A phenylalanine sits on a helix of our target, a bacterial type II toxin of the RelE/ParE family. It belongs to a greasy patch shared with a second helix and a strand, bordered by serines and charged side chains. The binder is a 126-residue nanobody, and each chain is numbered sequentially, without antibody conventions. Every structure and binding verdict here comes from computation, and none has been measured.

The target: MYKIELRRQAIKDFKDIPSDYASLISKHIDLLEQNPRPTDSKKLKGDAGHSLRVGVYRVLYDIDDKVQLVTIYRIKHRREAYR

The starting nanobody: QVQLQESGGGLVMTGGSLRLSCAVSGRTSDPLSYAWFRQAPGKEREFVSGMIKYVSSTYSADSVKDRFTISRDKTKNTVYLQMNSLKPEDTAVYYCAASGRIGIEVLKNEGLMDYWGQGTQVTVSS

Predicted structure:
């Protein structure tokens, strides 16, 4: 299984999210432990990593298969992610 | 919704060790923050150690730093407090607490904890 780690900015992003949505996001993040590339995730261009869709939020993360680590670096509202 | 049950307390000699366990149960929610607090006789309840889900760093009060370690086993859904080099001043009722909020300030603030266990007594004798 993959280990999940939050980068400092993702911790700050998470803190600003209402608790109901934060719980939902956490449930979806937990599924990355078993499958870091689910169907509701897409690989971003360049070296930007991956984006997991959770309702109106996007969880931005990197995968290191060598050490089985998922590192979450941002959690953005959909509108903020496109602007 | 979330229920916390502590175990592992007891009587131990100065210099000894104990591991406290906090079984976490409930229908659906995983707390985002976990902490241990303690209350000695005649004193206010104080923060001991805490951790944030998905963050490998942990936080501990200065009085227990380097002696106590908080950890979590996800498969057992259990939070632990490993207490080493125990001193008589560590005698207290130890409480497991959890919050749906995330942040360092949440860990240290008992008023921001959503869920509490019943407590387990730790007595350190000379």
């Amino acid at each position: 299984m993959y280990k999940i780690e939050l980068r400092r900015q993702a911790i700050k992003d998470f803190k600003d999210i209402p608790s109901d949505y934060a719980s939902l996001i956490s449930k979806h993040i937990d599924l990355l432990e078993q499958n870091p590339r689910p169907t509701d995730s897409k690989k971003l261009k360049g070296d930007a990593g991956h984006s997991l869709r959770v309702g109106v939020y996007r969880v931005l993360y990197d995968i290191d298969d060598k050490v089985q680590l998922v590192t979450i670096y941002r959690i953005k509202h959909r509108r903020e992610a496109y602007r | 919704q979330v229920q916390l049950q502590e175990s592992g307390g007891g009587l131990v000699m100065t210099g000894g060790s104990l591991r406290l366990s906090c079984a976490v149960s409930g229908r659906t929610s995983d707390p985002l923050s976990y902490a241990w607090f303690r209350q000695a006789p005649g004193k206010e309840r104080e923060f001991v150690s805490g951790m944030i889900k998905y963050v490998s760093s942990t936080y501990s009060a200065d009085s227990v730093k380097d002696r106590f370690t908080i950890s979590r086993d996800k498969t057992k859904n259990t939070v632990y407090l490993q207490m080493n080099s125990l001193k008589p001043e560590d005698t207290a009722v130890y409480y497991c607490a959890a919050s749906g909020r995330i942040g360092i300030e949440v860990l240290k603030n008992e008023g921001l904890m959503d869920y509490w266990g019943q407590g387990t007594q730790v007595t350190v004798s000379s």

That phenylalanine is the target's Phe14, and the nanobody meets it with Leu32 from CDR1 and Ile102 from CDR3. In CDR2, Tyr54 lies against the target's Ile4, Leu6, Ile29 and Asp30, while Lys53 forms a salt bridge with that aspartate. A script chooses the mutations, and each design is compared with the parent sequence, meaning the best so far.

Now, when it comes to p.Asp30Asn, p.Ser57Thr, p.Gly100His and p.Arg101Leu, predicted binding stays about where it was. The binder's Asp30 sits near the target's own Asp30, and the neutral asparagine removes that clash of charges but finds no steady partner. His100 only grazes the target's Ser23, and positions 57 and 101 make no lasting contact. Relieving the repulsion is apparently not enough in this combination, so the parent stays.

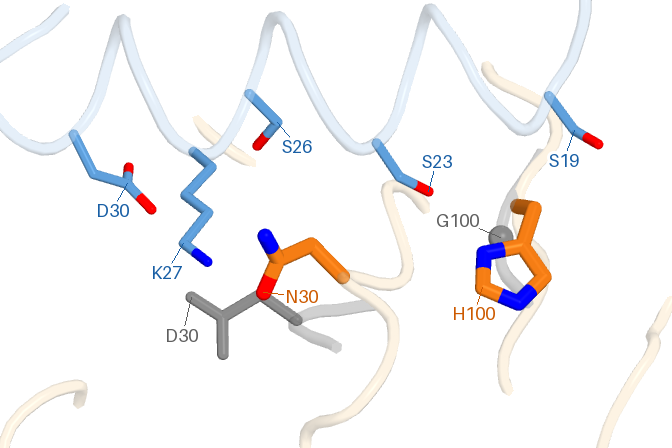
The p.Asp30Asn and p.Gly100His mutations near the target's Ser23, Ser26 and Asp30, with old side chains gray, new ones orange and target residues blue. In every panel, a dashed line is a polar contact in that particular model; the text counts only contacts that most of the models share.

Under p.Leu32Ile and p.Ile102Leu, predicted binding is far worse. Both original side chains rest on the target's Phe14, with Ile102 also against Lys15, and the variant has no reliable placement on the target. These swaps only move a branch point, which suggests that shape matters here as well as greasiness.

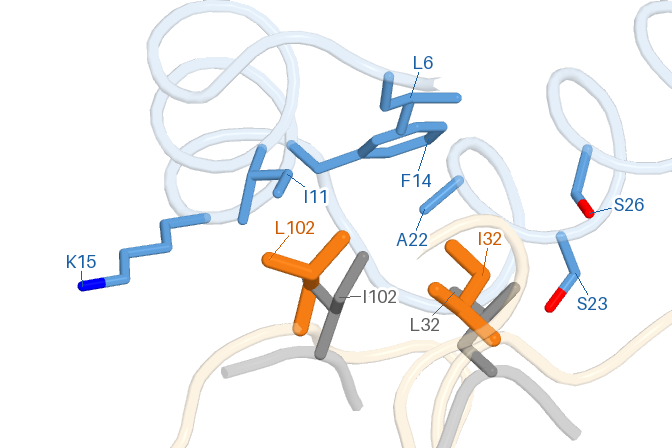
The p.Ile102Leu and p.Leu32Ile mutations around the target's Ile11, Phe14 and Lys15.

The pairing of p.Leu32Ile with p.Val55Ala is predicted to reduce affinity sharply. Isoleucine again alters the surface offered to the target's Phe14, and alanine trims the side chain that covered its Ile11. No convincing complex emerges. Position 32 is common to this design and the previous one, making it a suspect, though it never changes alone.

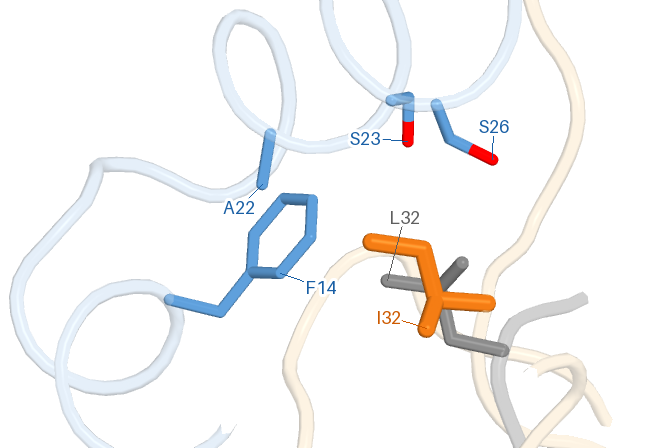
The p.Leu32Ile mutation beside the target's Phe14, Ala22 and Ser26.

Carrying p.Leu32Asn, p.Lys53Thr, p.Tyr54His and p.Ser56Tyr, the binder is expected to attach far less firmly. It loses the leucine on the target's Phe14, the positive charge facing its Asp30 and the tyrosine on its hydrophobic patch. Ser56, whose backbone bonds to the target's Glu5, also becomes bulky. The binding position is now uncertain, and no single mutation can be blamed.

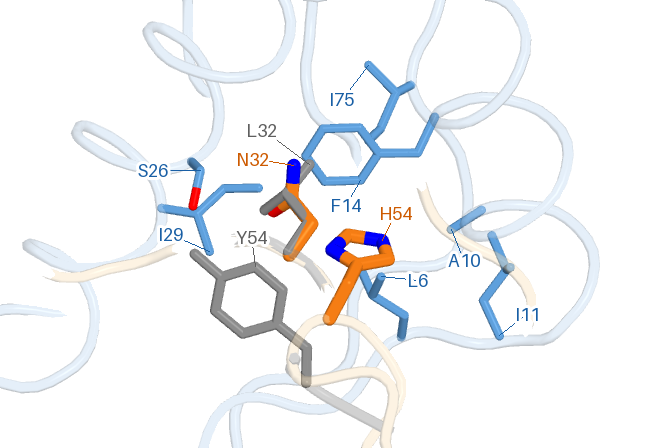
The p.Tyr54His and p.Leu32Asn mutations, overlaid on the parent's pose, near the target's Leu6, Phe14 and Ile29.

After p.Thr28Ile, p.Lys53Gly, p.Tyr54Asp and p.Val55Tyr, the modelled binder holds on much more loosely than the parent sequence. Thr28 only brushed the target's Lys27, but the three CDR2 residues supplied a salt bridge, hydrogen bonds and packing. Removing the lysine while bringing an acid toward the target's Asp30 plausibly turns attraction into repulsion, though there is no trustworthy structure to confirm it.

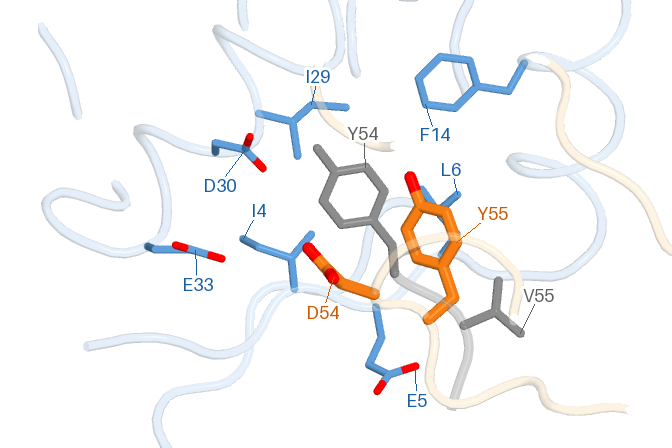
The p.Tyr54Asp and p.Val55Tyr mutations, overlaid on the parent's pose, near the target's Ile4, Leu6 and Asp30.

In models of the complex, the variant with p.Tyr54Met, p.Val55Thr, p.Ser56Met and p.Ile102Ser binds far less favorably than its parent. Methionine is greasy but lacks the flat ring that lay on the target's Ile4, Leu6 and Ile29. Threonine and serine bring hydroxyls to positions that packed against its Ile11 and Phe14. The nanobody finds no clear seat, perhaps because so much of its nonpolar face changes.

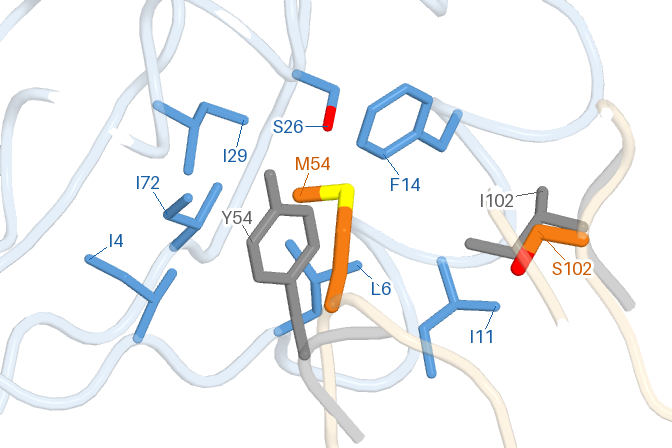
The p.Tyr54Met and p.Ile102Ser mutations, overlaid on the parent's pose, near the target's Leu6, Ile11 and Phe14.

When it comes to p.Thr28Ser, p.Leu32Ile, p.Tyr54Val and p.Glu105Tyr, predicted binding gets much worse. Valine is probably too short to span the tyrosine's patch, and Tyr105 cannot keep the glutamate's salt bridge to the target's Lys15. With the Phe14 contact altered too, and no dependable complex, the causes cannot be separated.

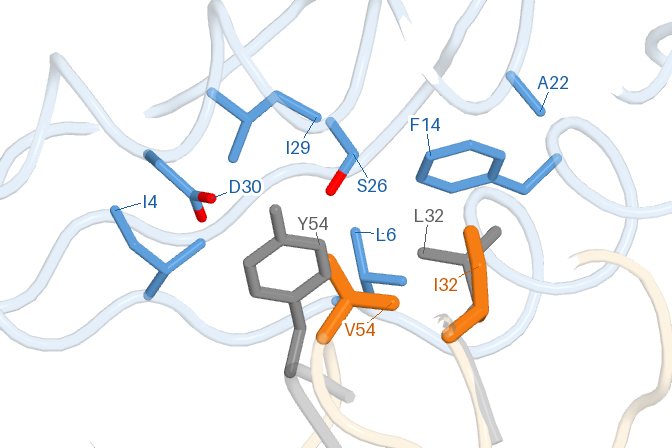
The p.Tyr54Val and p.Leu32Ile mutations, overlaid on the parent's pose, near the target's Leu6, Phe14 and Ile29.

Under p.Tyr54Asp and p.Ser56Thr, computed binding is far worse, with no settled arrangement of the two chains. Threonine is a modest change to a residue that bonds to the target's Glu5 through its backbone. The aspartate is the likelier culprit, since it puts a charge among hydrophobic target residues and next to another acid.

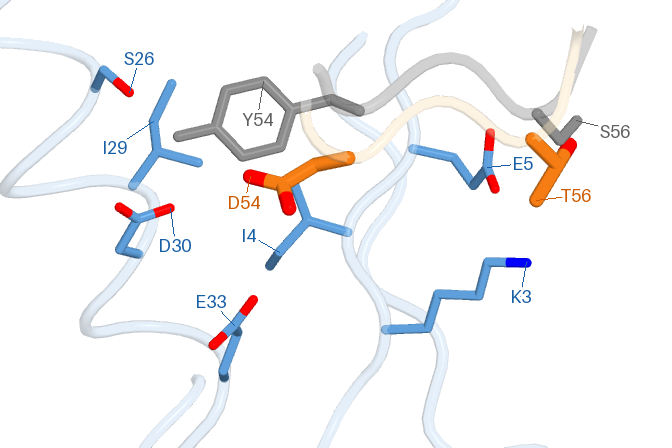
The p.Tyr54Asp and p.Ser56Thr mutations, overlaid on the parent's pose, near the target's Ile4, Glu5 and Asp30.

The combination of p.Asp30Ser and p.Ser57Thr is predicted to enhance affinity. Where the aspartate faced a like charge, serine hydrogen-bonds to the target's Asp30, nestles against its Ser26 and Lys27, and makes backbone bonds to its Ser23 and Ser26. The binder's Gly26 also reaches the target's Lys27, although Tyr54 loses its backbone bond to the target's Leu6 and Val55 leaves Ile11. Thr57 touches nothing steadily and also appeared in the first design, so the serine probably drives the gain. This becomes the parent sequence.

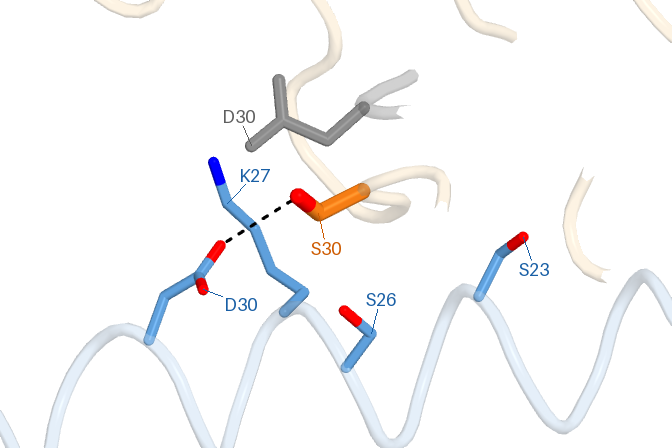
The p.Asp30Ser mutation beside the target's Ser23, Ser26, Lys27 and Asp30.

Carrying p.Ser29Asp, p.Tyr54Phe, p.Gly100Glu and p.Arg101Leu, the binder is predicted to attach much less firmly. Phenylalanine lacks the hydroxyl that can bond to the target's Asp30. In this parent, Gly100 and Arg101 both touch the target's Ser19, and Ser29 skims its Ser23 and Lys27. The variant cannot be placed reliably, and with two new acids arriving, we cannot pin that on the missing hydroxyl.

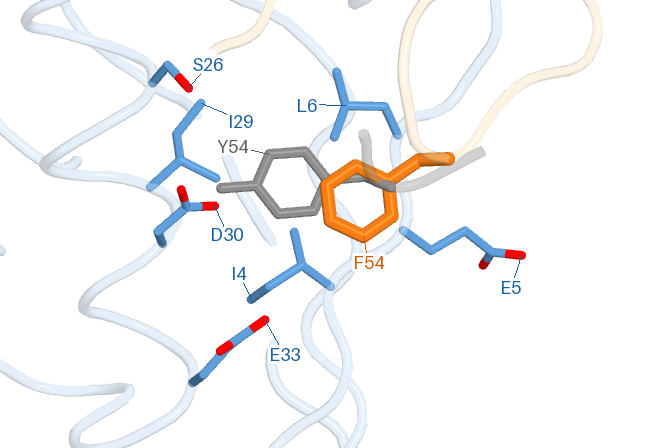
The p.Tyr54Phe mutation among the target's Ile4, Leu6, Ile29 and Asp30.

After p.Pro31Val, p.Ile52Leu, p.Arg101Lys and p.Glu105Asp, the modelled binder holds on more tightly than its parent. Glu105 had drifted out of steady contact, and the shorter aspartate restores the salt bridge to the target's Lys15. Leu52 just reaches the target's Ile11, while Val31 and Lys101 give up their predecessors' contacts. Tyr54 regains its backbone bond to the target's Leu6, and Ser29 picks up contacts as Gly26 and Ser30 lose backbone bonds. The credit is shared, and all four mutations carry forward.

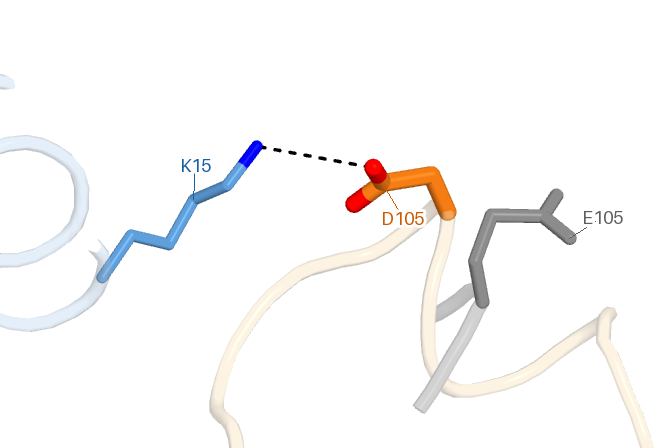
The p.Glu105Asp mutation and the target's Lys15.

In the computed complex, the variant with p.Tyr34Trp, p.Gly100Leu, p.Leu107Ile and p.Lys108Arg binds more favorably than its parent. Of the four, only Leu100 reaches the target, and just lightly, at Ser19. Elsewhere, Leu52 now packs properly on the target's Ile11 and Ser30 bonds to its Ser23, while Ser29 loosens. The mutations may help position the loops, but their own contacts do not explain the gain. This is the new parent sequence.

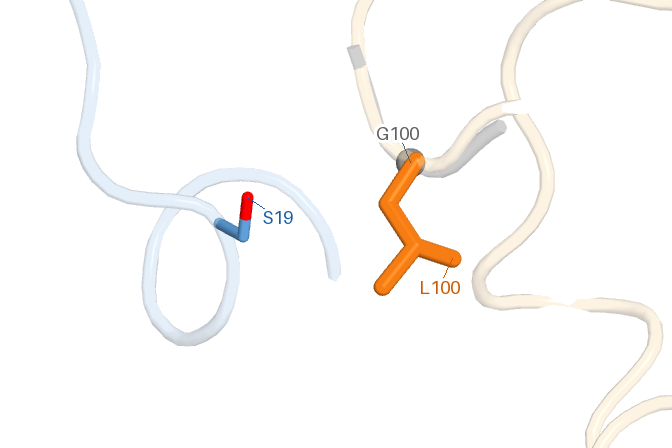
The p.Gly100Leu mutation and the target's Ser19.

Now, with p.Ser29Asp, p.Leu52Phe, p.Lys53Tyr and p.Tyr54Ile, predicted binding gets far worse. The parent's Leu52 covers the target's Ile11, Lys53 pairs with its Asp30, and Tyr54 now reaches Phe14 as well. Moving the aromatic bulk to neighboring positions while dropping the charge seems a poor substitute, and no credible complex forms.

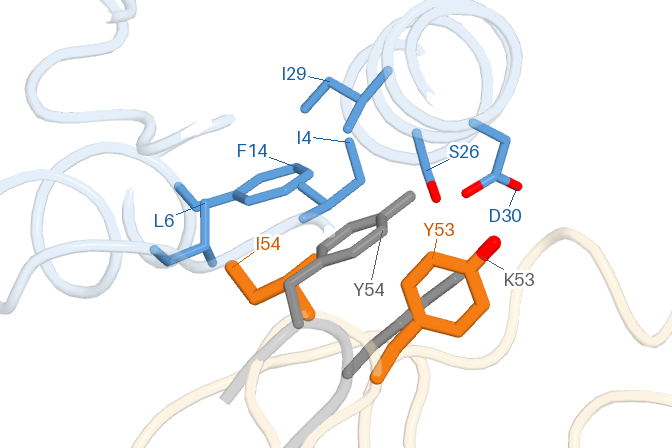
The p.Tyr54Ile and p.Lys53Tyr mutations, overlaid on the parent's pose, near the target's Leu6, Ser26 and Asp30.

Under p.Leu32Gly, p.Leu52Phe, p.Ile102Thr and p.Gly103Asn, modelled binding is much worse. Tyr54 remains, yet the nanobody has no well-defined position. Glycine and threonine strip hydrophobic cover from the target's Phe14, while the larger residues at 52 and 103 may crowd its Ile11. The tyrosine apparently needs support from its surroundings.

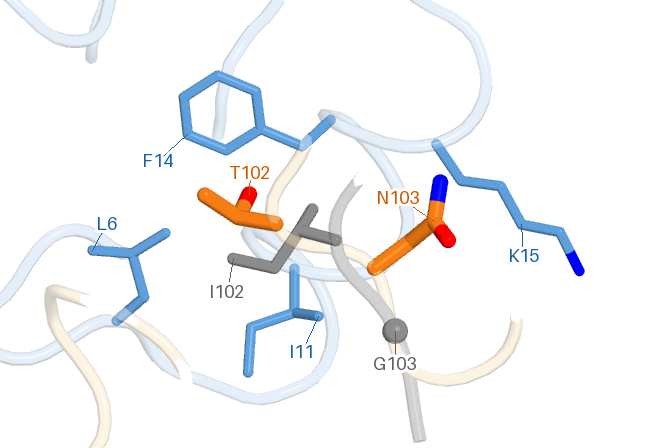
The p.Ile102Thr and p.Gly103Asn mutations near the target's Ile11, Phe14 and Lys15.

The set p.Ser30Asn, p.Val31Ile, p.Leu100Pro and p.Asp105Glu is predicted to reduce affinity. Asn30 still bonds to the target's Ser23, Glu105 still pairs with its Lys15, Pro100 grazes its Ser19, and Ile31 stays clear. These essentially unchanged contacts do not account for the drop, and the parent is kept.

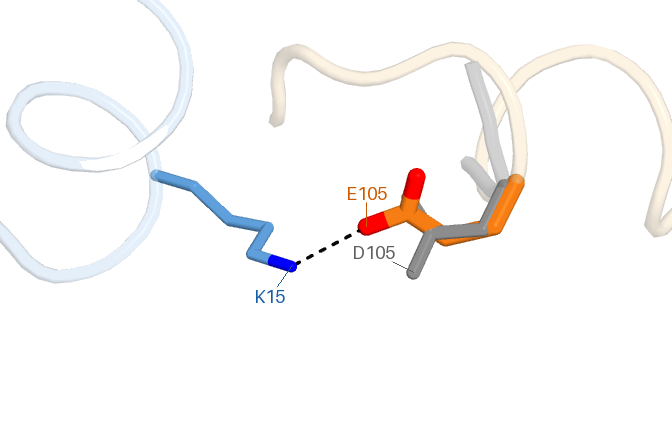
The p.Asp105Glu mutation and the target's Lys15.

Carrying p.Ser30Tyr, p.Leu32Glu, p.Tyr54Lys and p.Ile102Lys, the binder is expected to attach far less firmly. All three side chains that packed on the target's Phe14 become charged, and a large ring replaces the serine at its Ser23. Burying charges costs them their surrounding water, which may be why no stable placement is found.

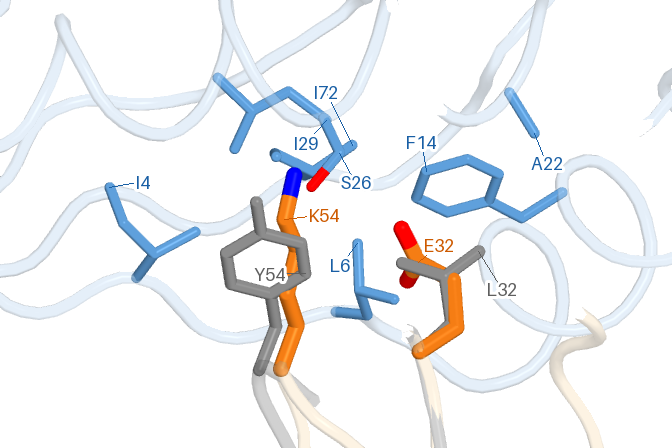
The p.Tyr54Lys and p.Leu32Glu mutations, overlaid on the parent's pose, near the target's Leu6, Phe14 and Ile29.

After p.Tyr54Trp and p.Ile102Phe, the modelled binder holds on more loosely than the parent sequence. Tryptophan keeps much of the tyrosine's packing, the backbone bond to the target's Leu6 and a bond to its Asp30, but no longer hydrogen-bonds to its Ser26. Phe102 stays on the target's Phe14, trading Lys15 for Leu6 and Ile11. The binder's Leu52 and Ser30 lose their contacts, so the larger rings may be nudging their neighbors away.

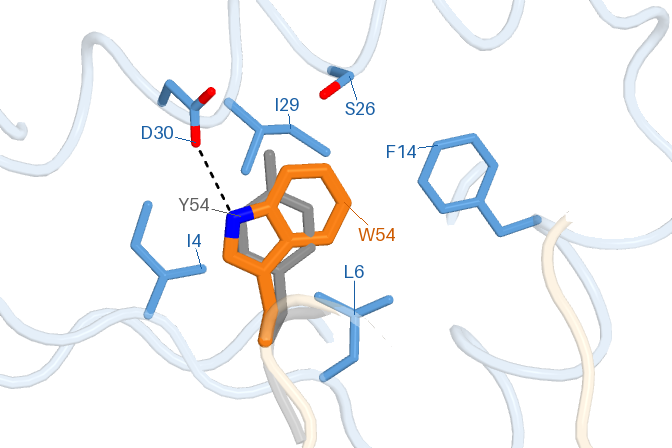
The p.Tyr54Trp mutation among the target's Ile4, Leu6, Phe14, Ser26 and Asp30.

In models, the variant with p.Ser29Leu, p.Ser30Leu, p.Lys53Asn and p.Ile102Trp binds far less favorably than its parent. Leu30 has no hydroxyl for the target's Ser23, Asn53 cannot form a salt bridge with its Asp30, and tryptophan may be too large for the space by its Phe14 and Lys15. The docking is too uncertain to tell which matters most.

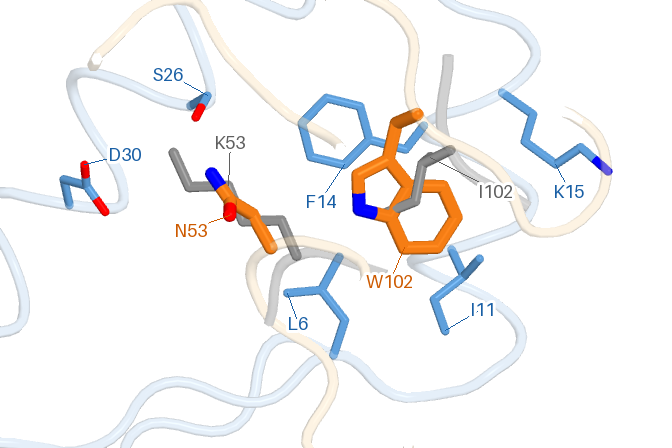
The p.Ile102Trp and p.Lys53Asn mutations near the target's Phe14, Lys15, Ser26 and Asp30.

When it comes to p.Ser30Val, p.Tyr54Phe, p.Leu100Ile and p.Val106Ser, predicted binding stays about where it was. Phe54 keeps the hydrophobic packing and the backbone bond to the target's Leu6 while giving up the other hydrogen bonds. Val30 and Ile100 only skim the target's Ser23 and Ser19, Ser106 loses a faint touch on its Lys15, and the binder's Asp105 loses its salt bridge. The ring at 54 thus seems to matter more than its hydroxyl, and the earlier drop with phenylalanine probably involved the accompanying mutations. The parent stays.

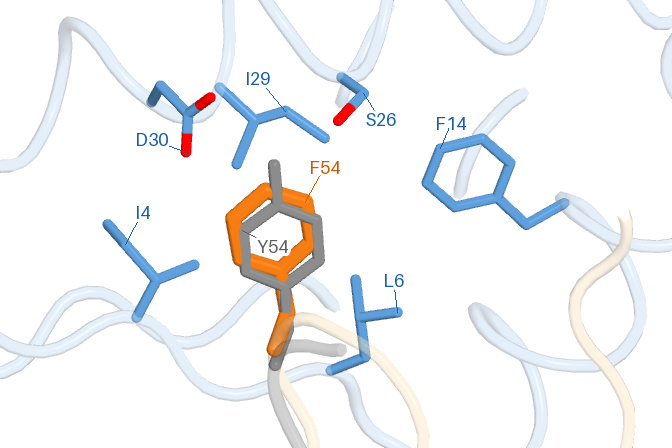
The p.Tyr54Phe mutation among the target's Ile4, Leu6, Phe14, Ile29 and Asp30.

The best design overall is the twelfth, which has a confidently modelled interface and is predicted to bind far better than the start. It accumulates p.Asp30Ser, p.Pro31Val, p.Tyr34Trp, p.Ile52Leu, p.Ser57Thr, p.Gly100Leu, p.Arg101Lys, p.Glu105Asp, p.Leu107Ile and p.Lys108Arg.

Its sequence: QVQLQESGGGLVMTGGSLRLSCAVSGRTSSVLSWAWFRQAPGKEREFVSGMLKYVSTTYSADSVKDRFTISRDKTKNTVYLQMNSLKPEDTAVYYCAASLKIGIDVIRNEGLMDYWGQGTQVTVSS

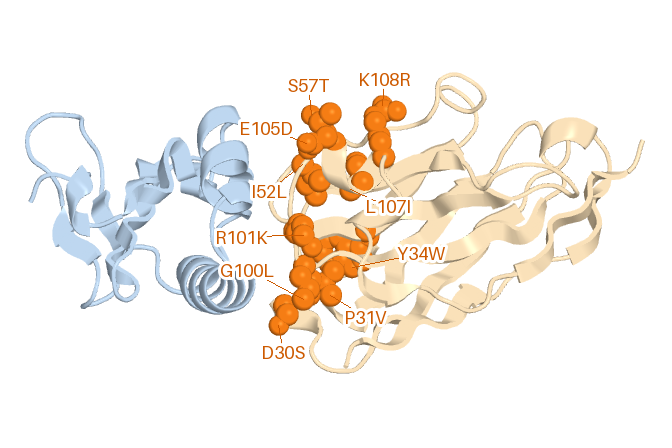
The whole final complex, with the target pale blue, the binder pale orange and side chains that differ from the start as orange spheres.

For this target, the predictions favor a closely fitted hydrophobic center. Binder position 54 needs an aromatic ring over the target's Ile4, Leu6, Phe14 and Ile29, with its backbone bonded to Leu6. Tyrosine suits it, and phenylalanine can serve in the right company. The binder's Leu32 and Ile102 cover the target's Phe14, and its Leu52 and Val55 cover Ile11. Every design that changes 32 or 102 fares worse, although neither is tested alone.

Around that center, the models favor a small neutral residue at binder position 30, with serine bonding to the target's Ser23, and complementary charges: binder Lys53 to target Asp30, framework Lys74 to target Glu33, and binder Asp105 to target Lys15, though that last bridge appears dispensable. Ser56 adds hydrogen bonds to the target's Glu5. The predictions argue against acids facing the target's Asp30, nonaromatic residues at 54, and polar, oversized or differently branched side chains against the target's Phe14.